The surface we are looking at belongs to a TetR-like C-terminal domain-containing protein from Pseudomonas. It is mostly helical, with aromatic and aliphatic side chains running between polar ones, and a two-helix minibinder of 63 residues was modelled across it. Every structure and every change in binding here came from computation, with nothing measured.

This was the target: MPSTKVTEVGGDRRVLLDVSAWLFSATERHAALTTSFFSGPGQSVILAHLENILIIQVREHYRKQGLYQVEHKRGEAAVRCFVGALIGLWLWWVRHDYPNSAQEMTETFDSLMNNGTWPPANNARQ

And this was the starting binder: SKELANAGDRLYLTLIGKFIKTTKRMLKKETDKVSIKQLEDFLSKLEKGYKKVKKEYEDRNNQ

Structure prediction before any mutation:
Amino acid sequence: MPSTKVTEVGGDRRVLLDVSAWLFSATERHAALTTSFFSGPGQSVILAHLENILIIQVREHYRKQGLYQVEHKRGEAAVRCFVGALIGLWLWWVRHDYPNSAQEMTETFDSLMNNGTWPPANNARQ
Amino acid sequence: SKELANAGDRLYLTLIGKFIKTTKRMLKKETDKVSIKQLEDFLSKLEKGYKKVKKEYEDRNNQ
């Protein structure tokens, strides 16, 4: 992270979770390999490994943000919901032969996680 | 960015590495000849994929 003078005025407060960007970017770079994961035995095994790796990364991110405590069941639920949603979107993308760029997938996923999947009741900006 | 690509490749190397280990474990337990062949072919693809991702990672960081 470069150390520059940070302006607090008028900035967009959206926070892009790095894990989703890592996954979509790597998948795009290694698309043929990724597709091959689902042509062999053990498709459920690959998904279980991916889930575990993502849970570890997302849990650590939440902890650094102050959103996760060991004794807080809500924190664990939030991590698992985030990872479940990420895998669900990722798997759809892979199985439909990558209809969107990795950047589009990252932006879509992060928007959905930050703004919800339903329009806000108070007509907030997207 | 170079940092984004590196983080993604490390995630992929971990994932493929775990999948290789699991596939090897399945292969040790398997006794059906057709299933053994399928697992061996799949393992070969995983190992080639691991090497390819690792080479791309190393090439990116040797410049």
């Amino acid at each position: 992270m470069p150390s520059t003078k940070v302006t607090e005025v008028g900035g967009d407060r959206r926070v892009l979770l790095d894990v989703s960007a890592w996954l979509f970017s790597a998948t795009e770079r290694h698309a043929a390999l990724t597709t091959s994961f689902f042509s062999g035995p053990g498709q459920s095994v690959i998904l279980a490994h991916l889930e575990n790796i993502l849970i570890i990364q997302v849990r650590e991110h939440y902890r650094k943000q102050g959103l996760y405590q060991v004794e807080h069941k809500r924190g664990e639920a939030a991590v698992r919901c985030f990872v479940g949603a990420l895998i669900g979107l990722w798997l759809w993308w892979v199985r439909h032969d990558y209809p969107n760029s990795a950047q589009e997938m990252t932006e879509t996923f992060d928007s959905l996680m930050n703004n919800g999947t339903w329009p806000p009741a108070n007509n907030a900006r997207q | 960015s170079k940092e984004l690509a590196n983080a993604g490749d490390r995630l992929y190397l971990t994932l493929i590495g775990k999948f290789i280990k699991t596939t090897k474990r399945m292969l040790k337990k398997e006794t059906d000849k057709v299933s053994i062949k399928q697992l061996e072919d799949f393992l070969s693809k995983l190992e080639k994929g691991y090497k390819k991702v690792k080479k791309e990672y190393e090439d990116r960081n040797n410049q």

## Design 1: K18W

We began on the binder's first helix, where Lys18 lay against the target's His49 and Ile53. Within the binder, the K18W substitution decreased predicted affinity. The tryptophan kept His49 but lost Ile53, and binder Leu4 slipped off target Ala21 and Ser25. A rigid ring may have fitted less well than lysine's flexible chain.

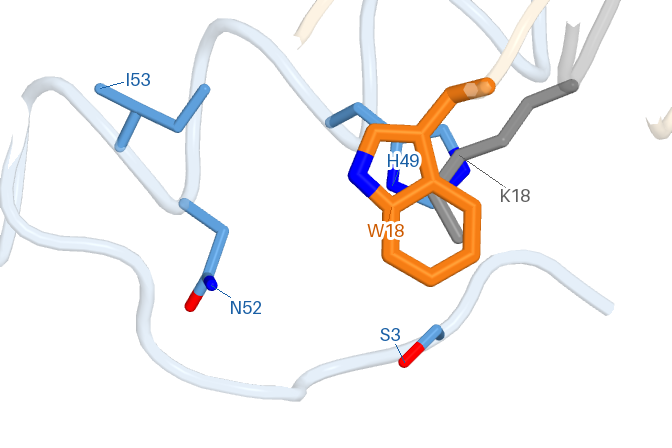
K18W beside target His49 and Ile53, with the old side chain in gray, the new one in orange and target residues in blue. These views use one predicted model apiece and draw its polar contacts as dashes; only those that persist from model to model count as bonds in the text.

## Design 2: R60L

On the second helix, binder Arg60 sat near a like charge, the target's Arg29. As a result of R60L, computed affinity fell. Leucine only grazed Arg29, and binder Ala5 lost its backbone hydrogen bond to that residue, which perhaps outweighed any relief from repulsion.

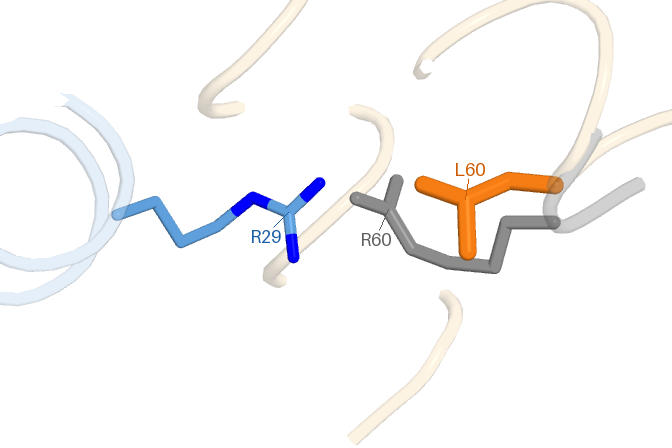
R60L and the target's Arg29.

## Design 3: V53F

Binder Val53, on the same helix, rested against the target's His30. V53F was flagged for a large predicted loss of affinity. The variant could not be placed reliably on the target, possibly because the ring needed more room than the site offered.

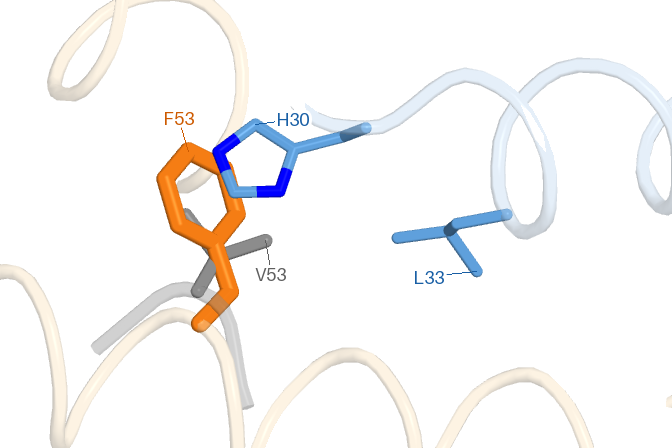
V53F with target His30 and Leu33.

## Design 4: E56N

One turn along, binder Glu56 just brushed the target's His30. In the E56N variant, modelled recognition of the target was poorer than in the running best. Asparagine made equally little contact, while distant packing by binder Leu4 and Lys18 thinned out. The local contacts did not explain this result.

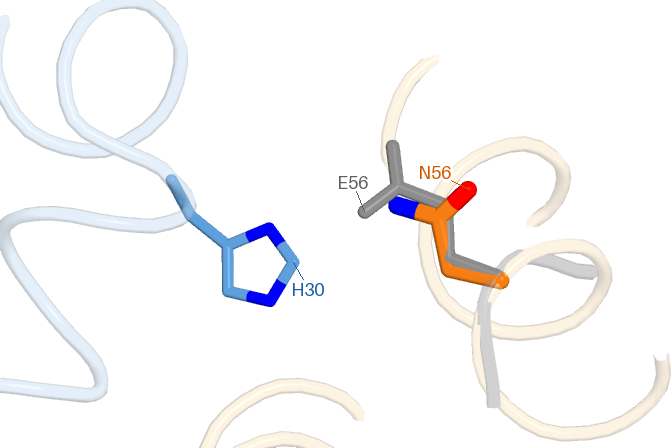
E56N near the target's His30.

## Design 5: A7K and L15R

Here two first-helix residues changed together: Ala7, which touched target Trp22, and Leu15, which nestled among target Ile46, His49, Leu50 and Ile53. The binder bearing A7K and L15R was predicted to stick far worse than the running best. No dependable binding arrangement emerged. Burying arginine's charge in a greasy patch would be costly, although either substitution could have been responsible.

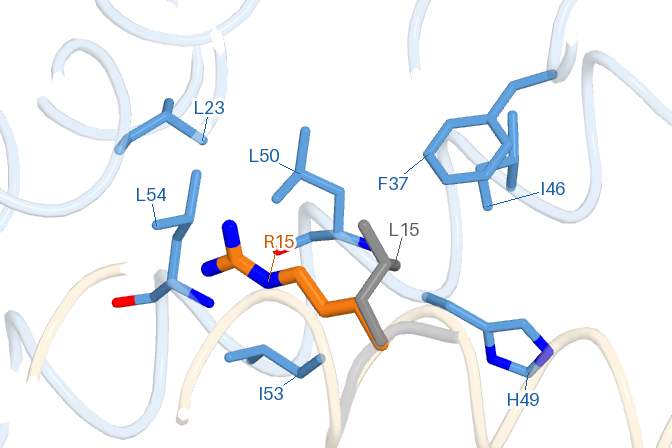
L15R, laid onto the earlier design's pose, among target residues including Ile46, His49, Leu50 and Ile53.

## Design 6: L15H

Next, binder Leu15 changed alone, in that same patch of target Ile46, His49, Leu50 and Ile53. The L15H substitution increased predicted affinity, and this design became the running best. Histidine lay against target Leu50, Ile53 and Leu54, and binder Leu11 reached target Leu54 and Gln57, though binder Tyr12 lost its hydrogen bond to target Thr27. A flat ring that can remain uncharged may have allowed a better seating of the helix.

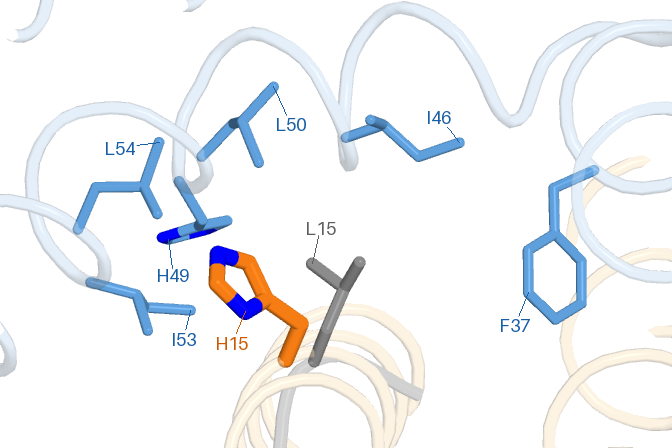
L15H with target residues including Leu50, Ile53 and Leu54.

## Design 7: L4I and D9E

Near the binder's amino terminus, Leu4 covered target Ala21, Trp22 and Ser25, and Asp9 hydrogen-bonded to target His30. With L4I and D9E together, much of the computed affinity was lost. Glutamate kept the hydrogen bond and added a salt bridge to target Arg29, but isoleucine missed Ser25, and binder Leu11 and His15 left target Leu54. Either substitution might have nudged the helix out of place.

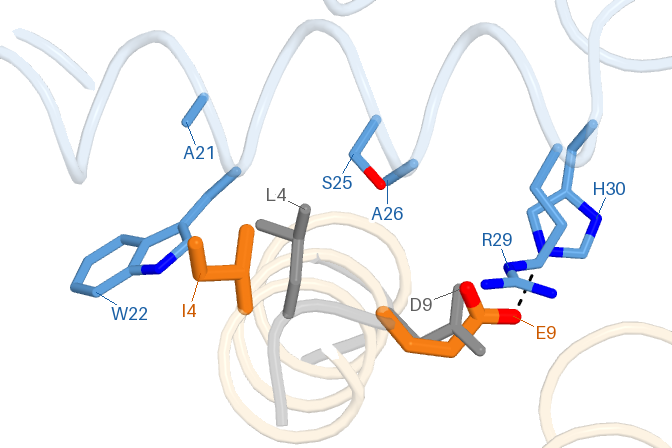
L4I and D9E with target Ala21, Trp22, Ser25, Ala26, Arg29 and His30.

## Design 8: K18E and L46F

This pair spanned both binder helices: Lys18 leaned on target His49 and Ile53, and Leu46 on target Phe37. The prediction flagged K18E with L46F for a steep drop in affinity. Both new residues kept those partners, yet binder Thr22, Gln38 and Phe42 lost contact with target Val45, Pro41 and Phe37, respectively. Crowding by the new ring was plausible, but could not be separated from the charge reversal.

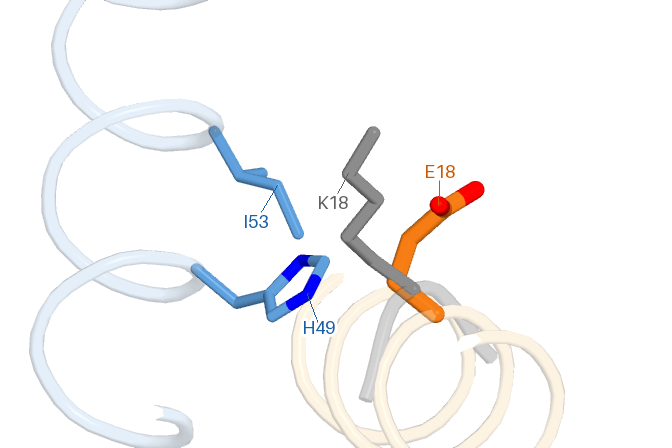
K18E beside target His49 and Ile53.

## Design 9: V53I

We returned to binder Val53, still against the target's His30. In the V53I variant, predicted recognition was far poorer than in the running best. As with phenylalanine, no trustworthy complex was found. Isoleucine adds only one carbon, which suggested a very tight space.

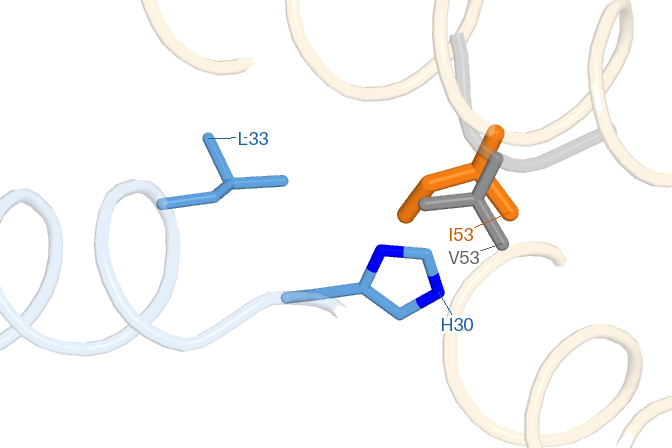
V53I with target His30 and Leu33.

## Design 10: L4A

Binder Leu4, lying over target Ala21, Trp22 and Ser25, now changed by itself. The binder bearing L4A was expected to hold the target far less well than the running best. Alanine made no lasting contact, and binder Leu11 came away from target Leu23, Leu54 and Gln57. Leucine had probably anchored this end of the helix.

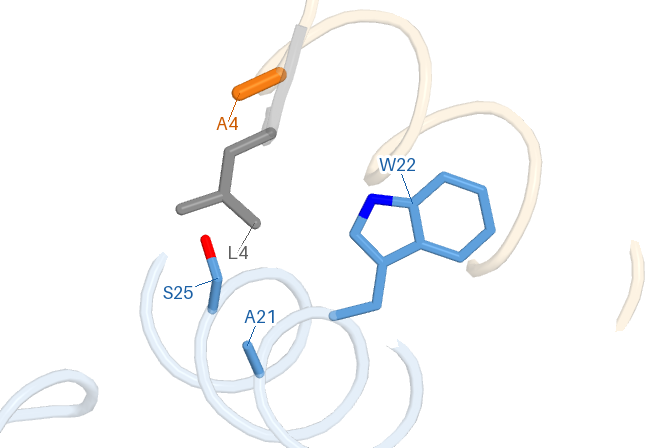
L4A with target Ala21, Trp22 and Ser25.

## Design 11: H15K and F42L

Binder His15 met target Leu50, Ile53 and Leu54, while binder Phe42 spread across target Phe37, Gly42, Val45 and Ile46. Together, H15K and F42L sharply decreased modelled affinity. The binder's placement became uncertain. A charge among nonpolar residues, the loss of a broad aromatic surface, or both could have accounted for this.

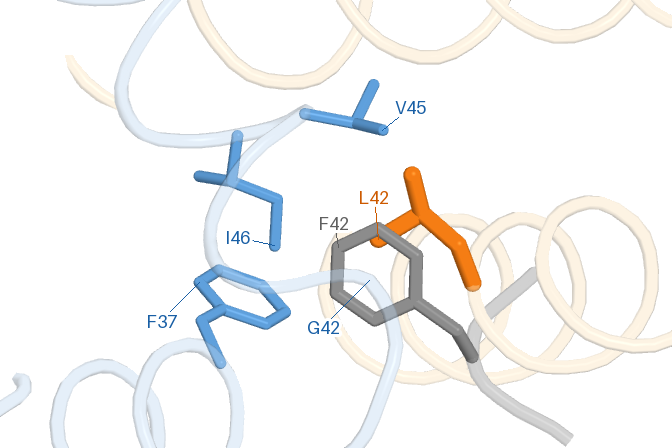
F42L among target Phe37, Gly42, Val45 and Ile46.

## Design 12: L4M and G49K

Binder Leu4 sat on target Ala21, Trp22 and Ser25, and binder Gly49, on the second helix, scarcely reached target Leu33. As a result of L4M and G49K, predicted affinity fell a long way. There was no reliable complex to inspect. Lysine may have lacked room where glycine had been, or methionine may have anchored poorly.

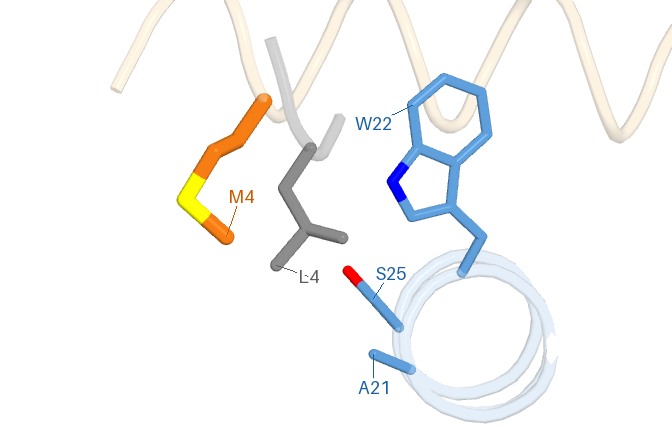
L4M with target Ala21, Trp22 and Ser25.

## Design 13: H15L and F19S

Binder His15 touched target Leu50, Ile53 and Leu54, and one turn away, binder Phe19 pressed on target Val45, Ile46 and His49. H15L with F19S was flagged for a predicted affinity gain, and became the running best. Leucine recovered its original partners, binder Tyr12 regained its hydrogen bond to target Thr27, and serine hardly touched the target. Since H15L restored the starting residue, F19S alone distinguished this design from the start. Removing the bulky ring perhaps let the surrounding residues settle more comfortably.

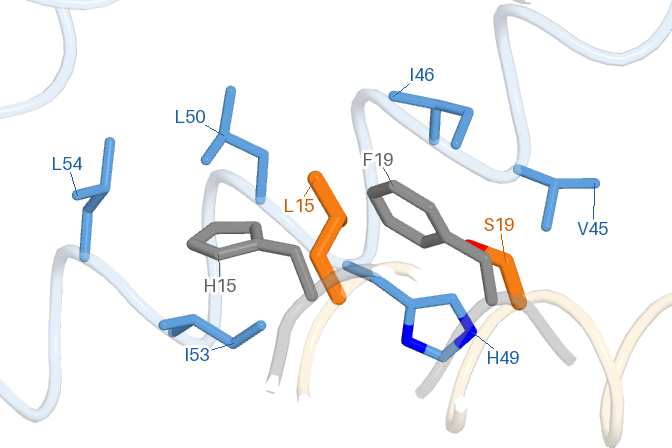
H15L and F19S with target Val45, Ile46, His49, Leu50, Ile53 and Leu54.

## Design 14: K45H

On the binder's second helix, Lys45 hydrogen-bonded to target Ser39. In the K45H variant, computed recognition was about equal to that of the running best, which stayed in place. Histidine touched target Leu33 and hydrogen-bonded to Ser36 instead, while binder Phe42 lost target Val45. The exchanges apparently balanced out.

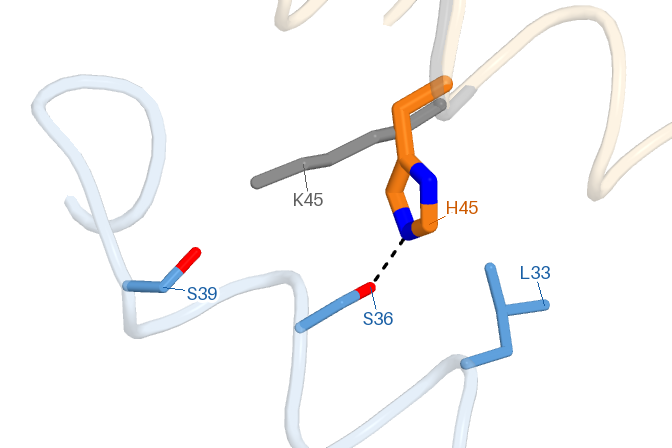
K45H with target Leu33, Ser36 and Ser39.

## Design 15: G8F

Binder Gly8, on the first helix, had only glancing contact with target Trp22, Ala26 and Arg29. The binder bearing G8F was predicted to stick about as well as the running best, and was not carried forward. The ring engaged those residues plus target Leu17 and Ser25, but binder Leu4 lost its hold. One anchor seemed to have replaced another.

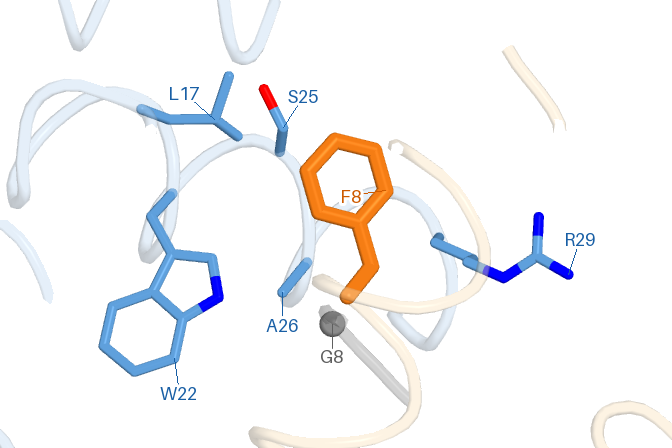
G8F among target Leu17, Trp22, Ser25, Ala26 and Arg29.

## Design 16: A7L

Next door, binder Ala7 rested on the target's Trp22. The A7L substitution left predicted affinity essentially unaltered, and the running best stood. A backbone hydrogen bond to Trp22 replaced the packing, and binder Leu4 lost target Ala21. The larger side chain appeared to find nothing useful to grip.

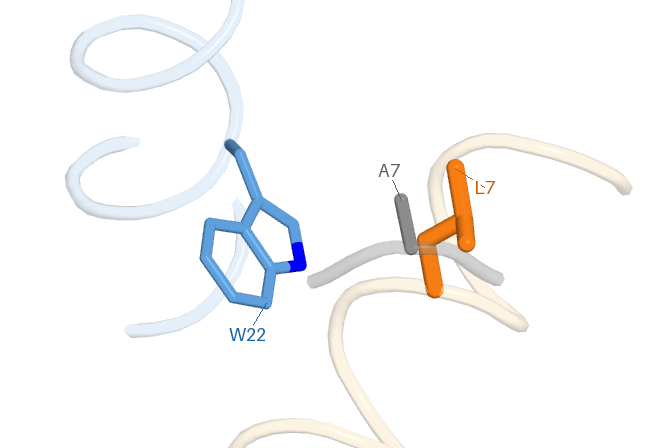
A7L beside the target's Trp22.

## What this target wants

The best design overall was design 13: SKELANAGDRLYLTLIGKSIKTTKRMLKKETDKVSIKQLEDFLSKLEKGYKKVKKEYEDRNNQ

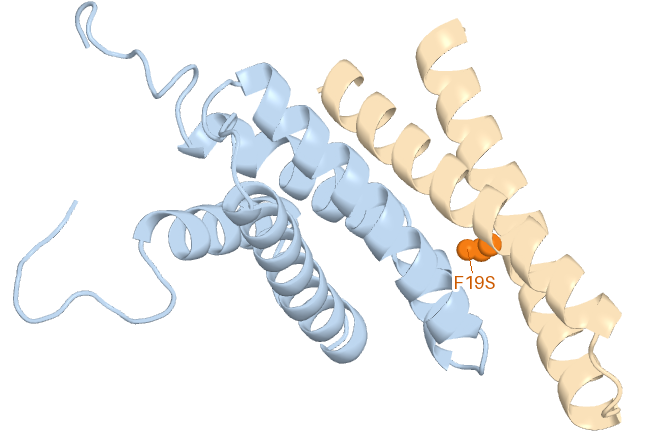
The whole final complex, with the target in pale blue, the binder in pale orange and the side chain that differs from the start as orange spheres.

With F19S as its only net substitution, this binder had far better predicted affinity than the start, and its modelled interface was confident.

The predictions favored a nonpolar stripe along the binder's first helix: Leu4 over target Trp22, Leu11 against target Leu23, and Leu15 among target Ile46, Leu50 and Ile53. Histidine also served at binder position 15, outdoing leucine while Phe19 was present. At position 19, small, polar serine was preferred to phenylalanine despite touching less, and at 18, lysine was preferred to tryptophan. Binder Asp9 and Tyr12 supplied polar links, the former to target Arg29 and His30, the latter to target Thr27 and Thr34, though neither was varied alone.

On the second helix, the favored design kept Phe42 and Leu46 against target Phe37, and a compact Val53 against target His30. Binder positions 7, 8 and 45 accepted the single substitutions tried, without benefit.

The computed results argued against enlarging binder Val53, trimming Leu4 to alanine, or making E56N or R60L. They also cautioned against a positive charge at position 15, although that was seen only in paired substitutions. Above all, the predictions favored side chains that fitted without dislodging their neighbors over those that simply added contact.